Redesigning a nanobody against a Nocardiaceae polyketide cyclase/dehydrase

The target is a polyketide cyclase/dehydrase from Nocardiaceae: MATPITVEQSRAIPIARRQAFDVTLPIPLTAIFSRRYALLPPIKQVRGQDGIWSRVGQSRTVVTTDGGTMRELLTVVDAPHSFSYRLSDITGPMRPLVDSIDGTWEFVPHGTGTMITWRWTLHSRALGALVMPLITSMWRGYARQALELLSAQLLMPESTEHTPD

The starting nanobody, numbered sequentially rather than by an antibody scheme, is: QVQLQESGGGLVQAGGSLRLSCAASGNTRDFRTAGWYRQAPGKEREFVAAIWVLGATNYADSVKGRFTISRDNAKNTVYLQMNSLKPEDTAVYYCASISGEYWGQGTQVTVSS

All structures and binding outcomes here are computed predictions, not measurements.

The first candidate makes the binder substitutions W52F and N58Y in CDR2. W52 lies against target P26, I27 and P28 and hydrogen-bonds to the target's V23 backbone, while N58 touches target I52. In this variant, predicted recognition is far poorer than in the starting design, which remains the incumbent, or best design so far. No reliable pose emerges, and either substitution could be responsible.

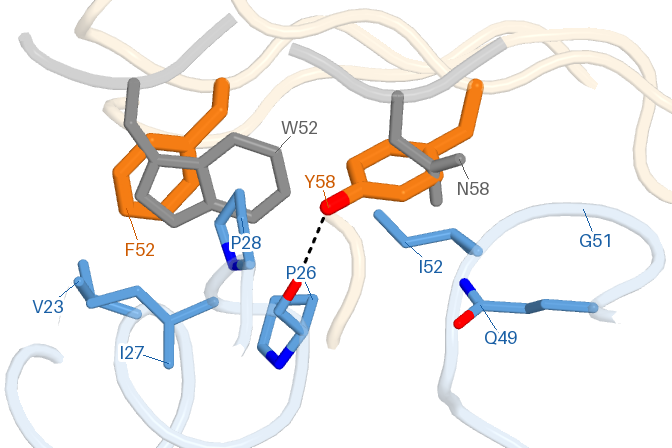
W52F and N58Y near target P26, I27, P28 and I52, with old side chains gray, new ones orange and target residues blue. Each close-up shows one of several predicted models, with close polar atoms joined by dashes; a bond that most other predictions lack is treated as absent in the text.

The next candidate pairs W52F with L54N, replacing a CDR2 leucine that rests on target A152 and Q153. If both are introduced, the predicted verdict is severe impairment. The binder cannot be placed with confidence, though losing leucine's nonpolar surface is a plausible cost.

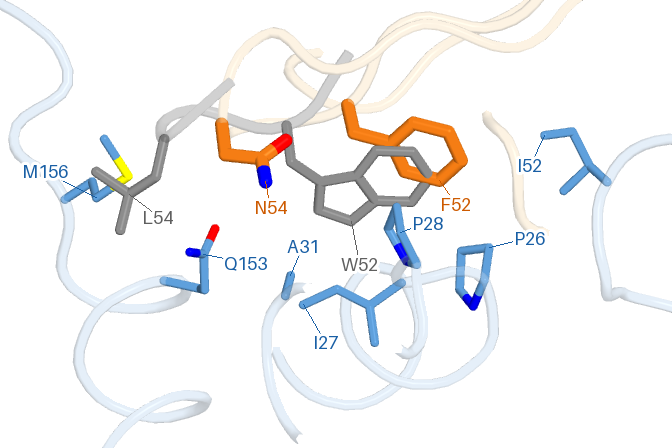
W52F and L54N near target P26, I27, P28 and Q153.

W52F now comes with V53N, at a valine touching target M156. Against the target, this candidate shows essentially no predicted change, so the incumbent stays. F52 covers target V23 and P26 through P28 but lacks tryptophan's hydrogen bond, and binder R32 leaves V23. N53 still touches M156 and bonds to the target's Q153 backbone, which may offset those losses.

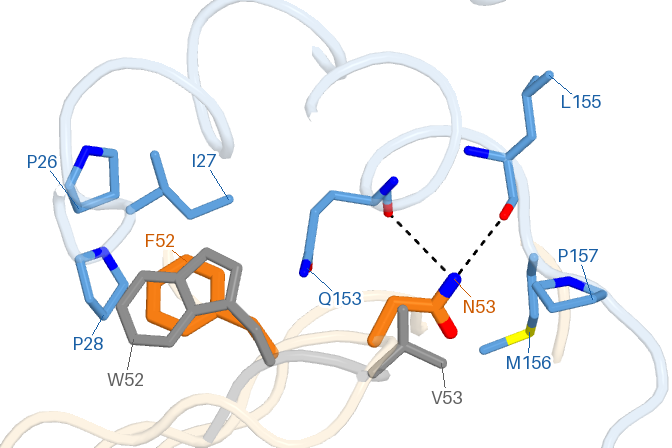
W52F and V53N near target P26, P28, Q153 and M156.

D30S and I98W alter a CDR1 aspartate that hydrogen-bonds to target Q19 and a CDR3 isoleucine lying on target P26 and I52. The binder is predicted to be much looser than the incumbent. There is no dependable pose, but tryptophan may be too bulky for the isoleucine's space.

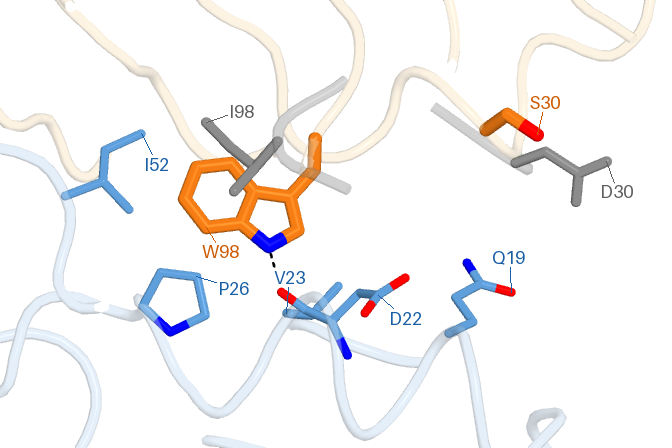
I98W and D30S near target Q19, P26 and I52.

W52I removes the binder's ring over target P26 through P28, and A56W enlarges an alanine touching P28. In this variant, predicted recognition falls far below the incumbent's. The binding geometry is uncertain; a branched side chain may replace a flat ring poorly, or the added tryptophan may crowd P28.

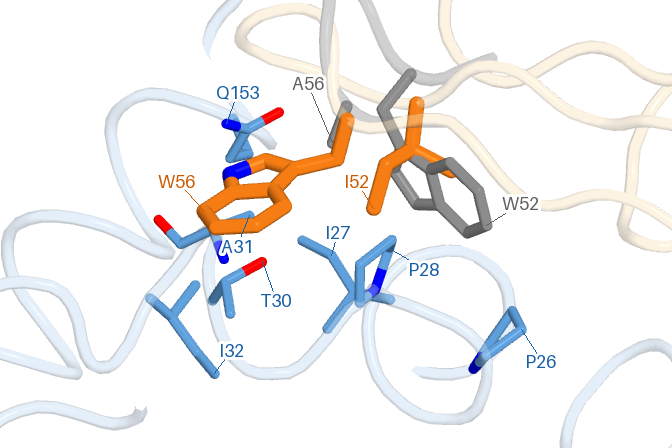
W52I and A56W, laid onto the earlier design's pose, near target P26, I27 and P28.

V53E, L54M and I98V change the binder residues that meet target M156, A152 and Q153, and P26 and I52, respectively. If all three are introduced, binding is expected to suffer badly. No trustworthy complex results, so contacts cannot explain the loss.

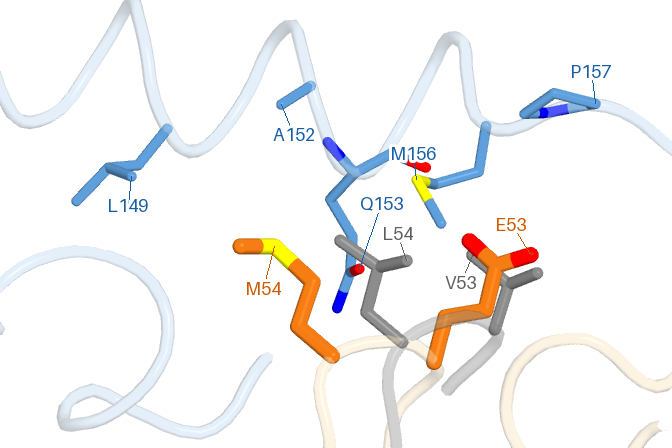
L54M and V53E near target A152, Q153 and M156.

R32F replaces a CDR1 arginine that touches target V23 and bonds to the target's L154 backbone, while W52Y changes the ring over target P26 through P28. The pair is a large predicted regression from the incumbent. The pose is unresolved, although phenylalanine's inability to donate a side-chain hydrogen bond could contribute.

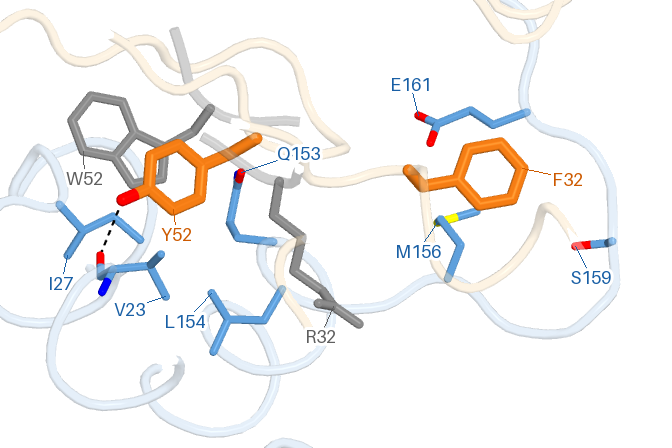
W52Y and R32F near target V23, I27 and L154.

R29Y in CDR1 and E101R in CDR3 change little-used positions: R29 only grazes target E158, and E101 has no steady partner. This binder is predicted to be tighter and becomes the incumbent. Y29 lies against target I15 and Q19 and bonds to the target's L154 backbone. R101 forms a salt bridge with target D22 and touches target R18 despite their like charges.

Binder R32 trades target V23 and L154 for backbone bonds to Q153 and M156, while binder D30 loses its bond to target Q19 and nears the similarly charged D22. New aromatic packing and charge pairing probably outweigh the losses, but neither substitution is tested alone.

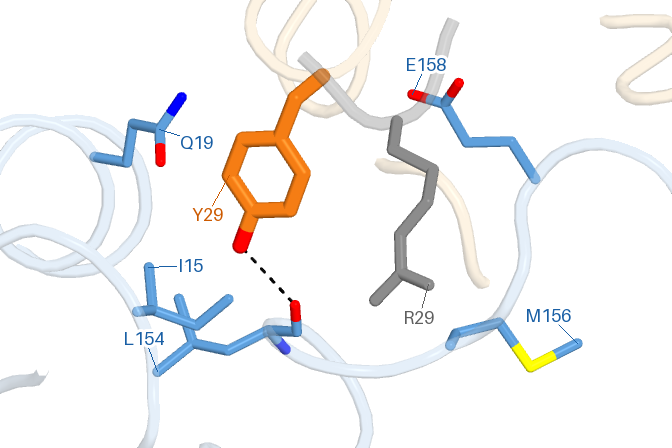
R29Y near target I15, Q19 and L154.

Next come N58Q and I98V. In the incumbent, N58 only brushes target Q49, G51 and I52, and I98 rests on target P26 and I52. In this variant, predicted recognition improves, and both substitutions are carried forward. Q58 hydrogen-bonds to the G51 backbone, and V98 keeps both partners, although binder R32 and A56 lose some packing. Glutamine's extra reach is a plausible source of the gain, but valine may contribute.

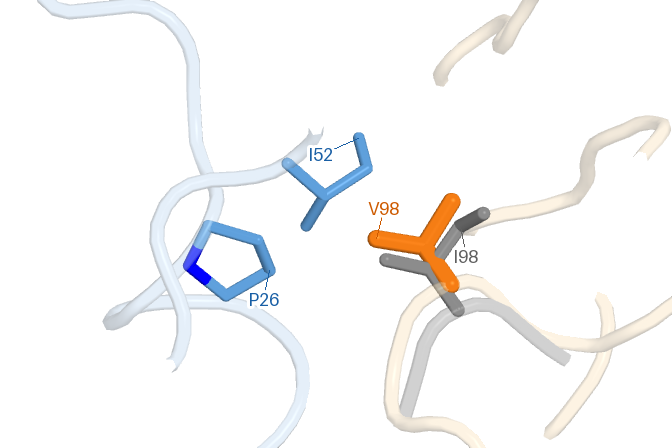
I98V near target P26 and I52.

T33N, W52F and V53N replace binder residues touching target V23, P26 through P28, and M156, respectively. If they are introduced, the predicted verdict is improvement, making this the incumbent. The pose shifts, N33 and F52 retain their predecessors' partners, and N53 bonds to the backbone of target Q153 and L155. Binder Y29 and R32 settle against M156, while binder T28 and R32 give up hydrogen bonds.

Asparagine's amide seems well suited to this exposed backbone. W52F with V53N makes no predicted difference in the starting design, so the gain may depend on T33N or the substitutions adopted since.

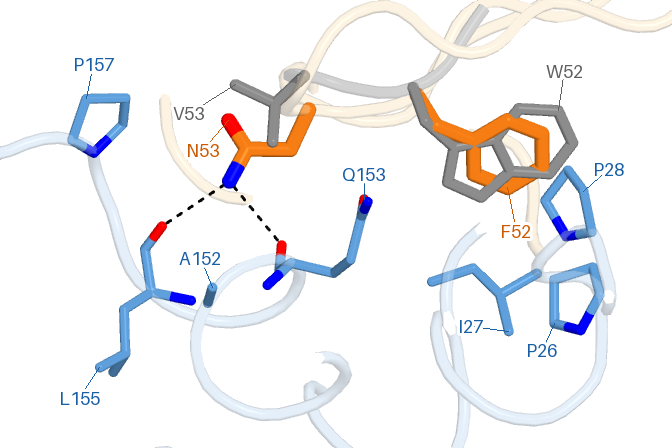
W52F and V53N near target P26, P28, Q153 and L155.

D30S and F52L remove an aspartate that again bonds to target Q19 and the ring covering target P26 through P28. Against the target, the candidate is a steep predicted step back. No convincing pose is found. Leucine may cover the prolines less well than a ring, but D30S also appears in an earlier large loss.

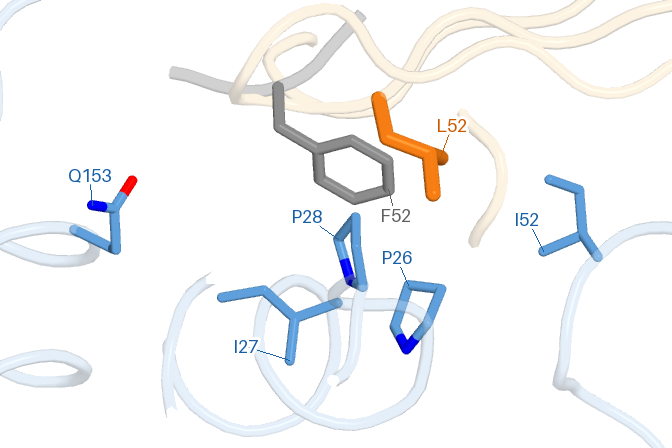
F52L near target P26, I27 and P28.

L54V shortens the leucine on target A152 and Q153, and S99R lengthens a CDR3 serine touching target D22. This binder is expected to be far looser than the incumbent. In a shifted pose, V54 meets target P28, A31 and Q153, and R99 forms a salt bridge with D22 while touching target F21, L25 and P26. Binder Y29 and R32 lose their packing against target M156, and binder N33 leaves target V23. The rearrangement may cost more than the added contacts provide.

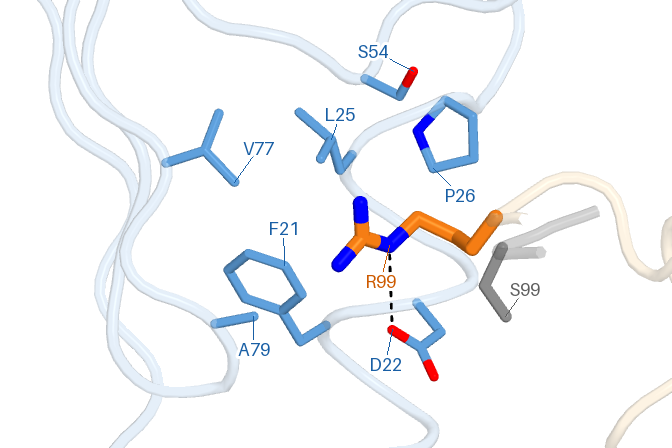
S99R near target F21, D22, L25 and P26.

F52M and L54N replace the ring on target P26 through P28 and the leucine on target A152 and Q153. In this variant, modelled recognition is much poorer than in the incumbent. Without a credible pose, weaker packing at either site is only a guess.

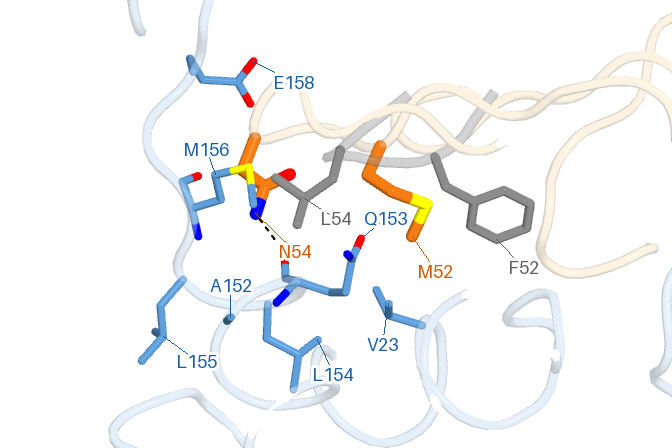
F52M and L54N near target V23, A152 and Q153.

N33Q extends a residue touching target V23, and R101S removes the arginine that contacts target R18 and pairs with target D22. If both are introduced, the computed verdict is major impairment. Q33 still reaches V23, but S101 scarcely meets either partner. The pose moves, packing against target M156 is lost, and binder N53 drops its bond to target L155. The missing salt bridge is a likely contributor.

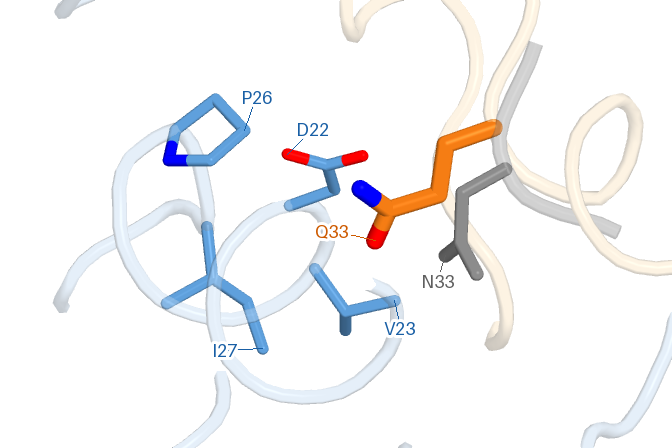
N33Q near target D22, V23 and P26.

N53S and R101H change the asparagine bonded to the backbone of target Q153 and L155 and the arginine paired with target D22. The candidate is a large predicted regression from the incumbent. S53 only skims Q153, H101 offers D22 a hydrogen bond instead of a salt bridge, and contacts elsewhere rearrange. Serine is probably too short, and mostly neutral histidine may be a weak substitute for a positive charge.

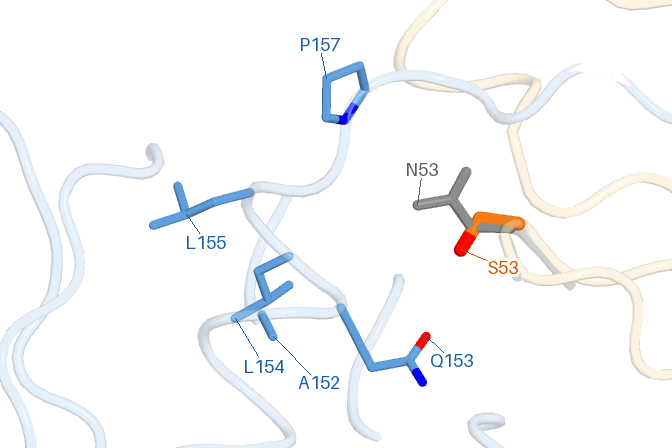
N53S near target Q153 and L155.

R32V, L54N and S99N alter binder residues lying against target M156 and P157, A152 and Q153, and D22, respectively. Predicted binding is much looser than the incumbent's, and no reliable placement is available to explain it. Every candidate carrying L54N fares badly, which casts suspicion on it without isolating it.

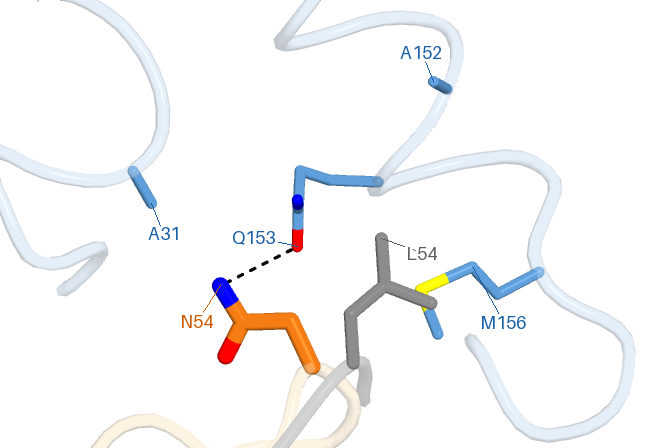
L54N near target A152, Q153 and M156.

N53R and L54M replace the asparagine bonded to target Q153 and L155 and the leucine on target A152 and Q153. In this variant, predicted recognition about equals that of the incumbent, which is retained. The pose shifts: R53 keeps the Q153 backbone bond and touches target V23, while M54 meets target I27, P28 and Q153. These flexible side chains may preserve enough bonding and nonpolar contact to balance packing lost elsewhere.

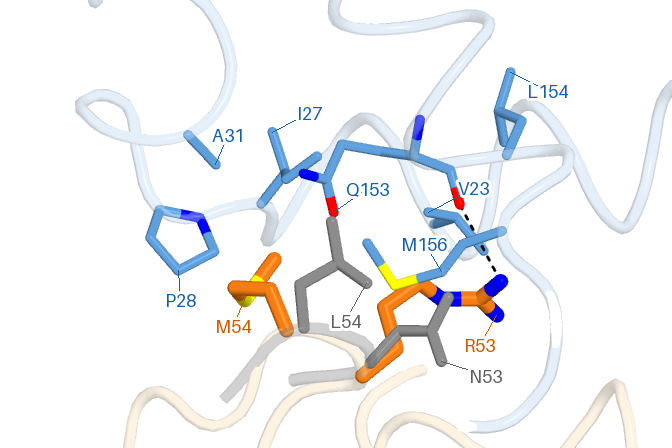
N53R and L54M near target V23, I27, P28 and Q153.

Y29K, N33E and F52Y come together. Y29 lies on target Q19, L154 and M156 and bonds to the L154 backbone, N33 touches target V23, and F52 covers target P26 through P28. If all are introduced, the predicted verdict is heavy impairment. In an altered pose, E33 keeps V23, and Y52 bonds to the P26 backbone while touching I27 and P28, but K29 hardly reaches Q19. Losing Y29's contacts is a plausible cause, though the other substitutions may share the blame.

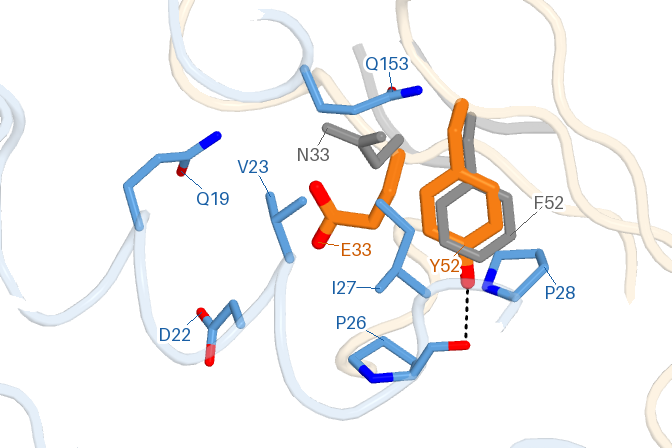
F52Y and N33E near target V23, P26, I27 and P28.

The best design overall carries R29Y, T33N, W52F, V53N, N58Q, I98V and E101R. It has a confidently modelled interface and is predicted to bind far better than the start: QVQLQESGGGLVQAGGSLRLSCAASGNTYDFRNAGWYRQAPGKEREFVAAIFNLGATQYADSVKGRFTISRDNAKNTVYLQMNSLKPEDTAVYYCASVSGRYWGQGTQVTVSS

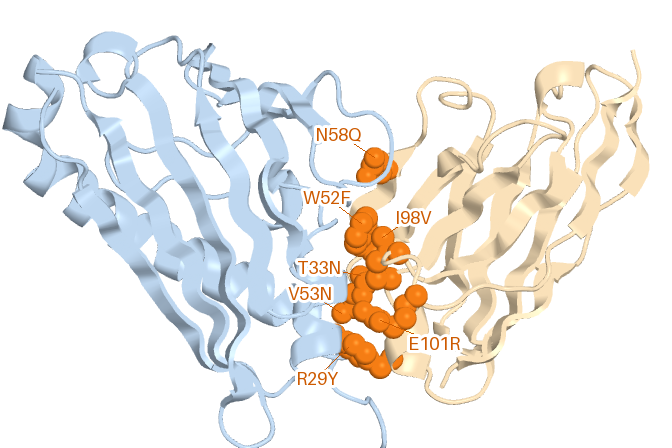
The whole final complex, with the target pale blue, the binder pale orange and side chains that differ from the start as orange spheres.

The predictions favor a binder that combines nonpolar packing with hydrogen bonds to the target's backbone. Target P26 through P28 suits an aromatic ring such as binder F52, with a compact aliphatic residue at binder position 98 beside P26. Binder framework residue F47 covers target G51 and I52, and binder position 54 suits leucine, or possibly methionine, against target Q153.

Around this packing, the favored side chains are long enough to reach backbone: binder Y29 to target L154, binder N53 to target Q153 and L155, and binder Q58 to target G51. Target D22 appears best served by arginine at binder position 101, with position 99 left small. Binder D30, R32 and N33 add contacts with target Q19, M156 and V23, respectively.

On the binder, the predictions argue against nonaromatic residues or tyrosine at 52, asparagine or valine at 54, serine at 30, tryptophan at 56 or 98, and giving up Y29 or R101. Because every candidate changes several residues, these preferences are inferred from combinations.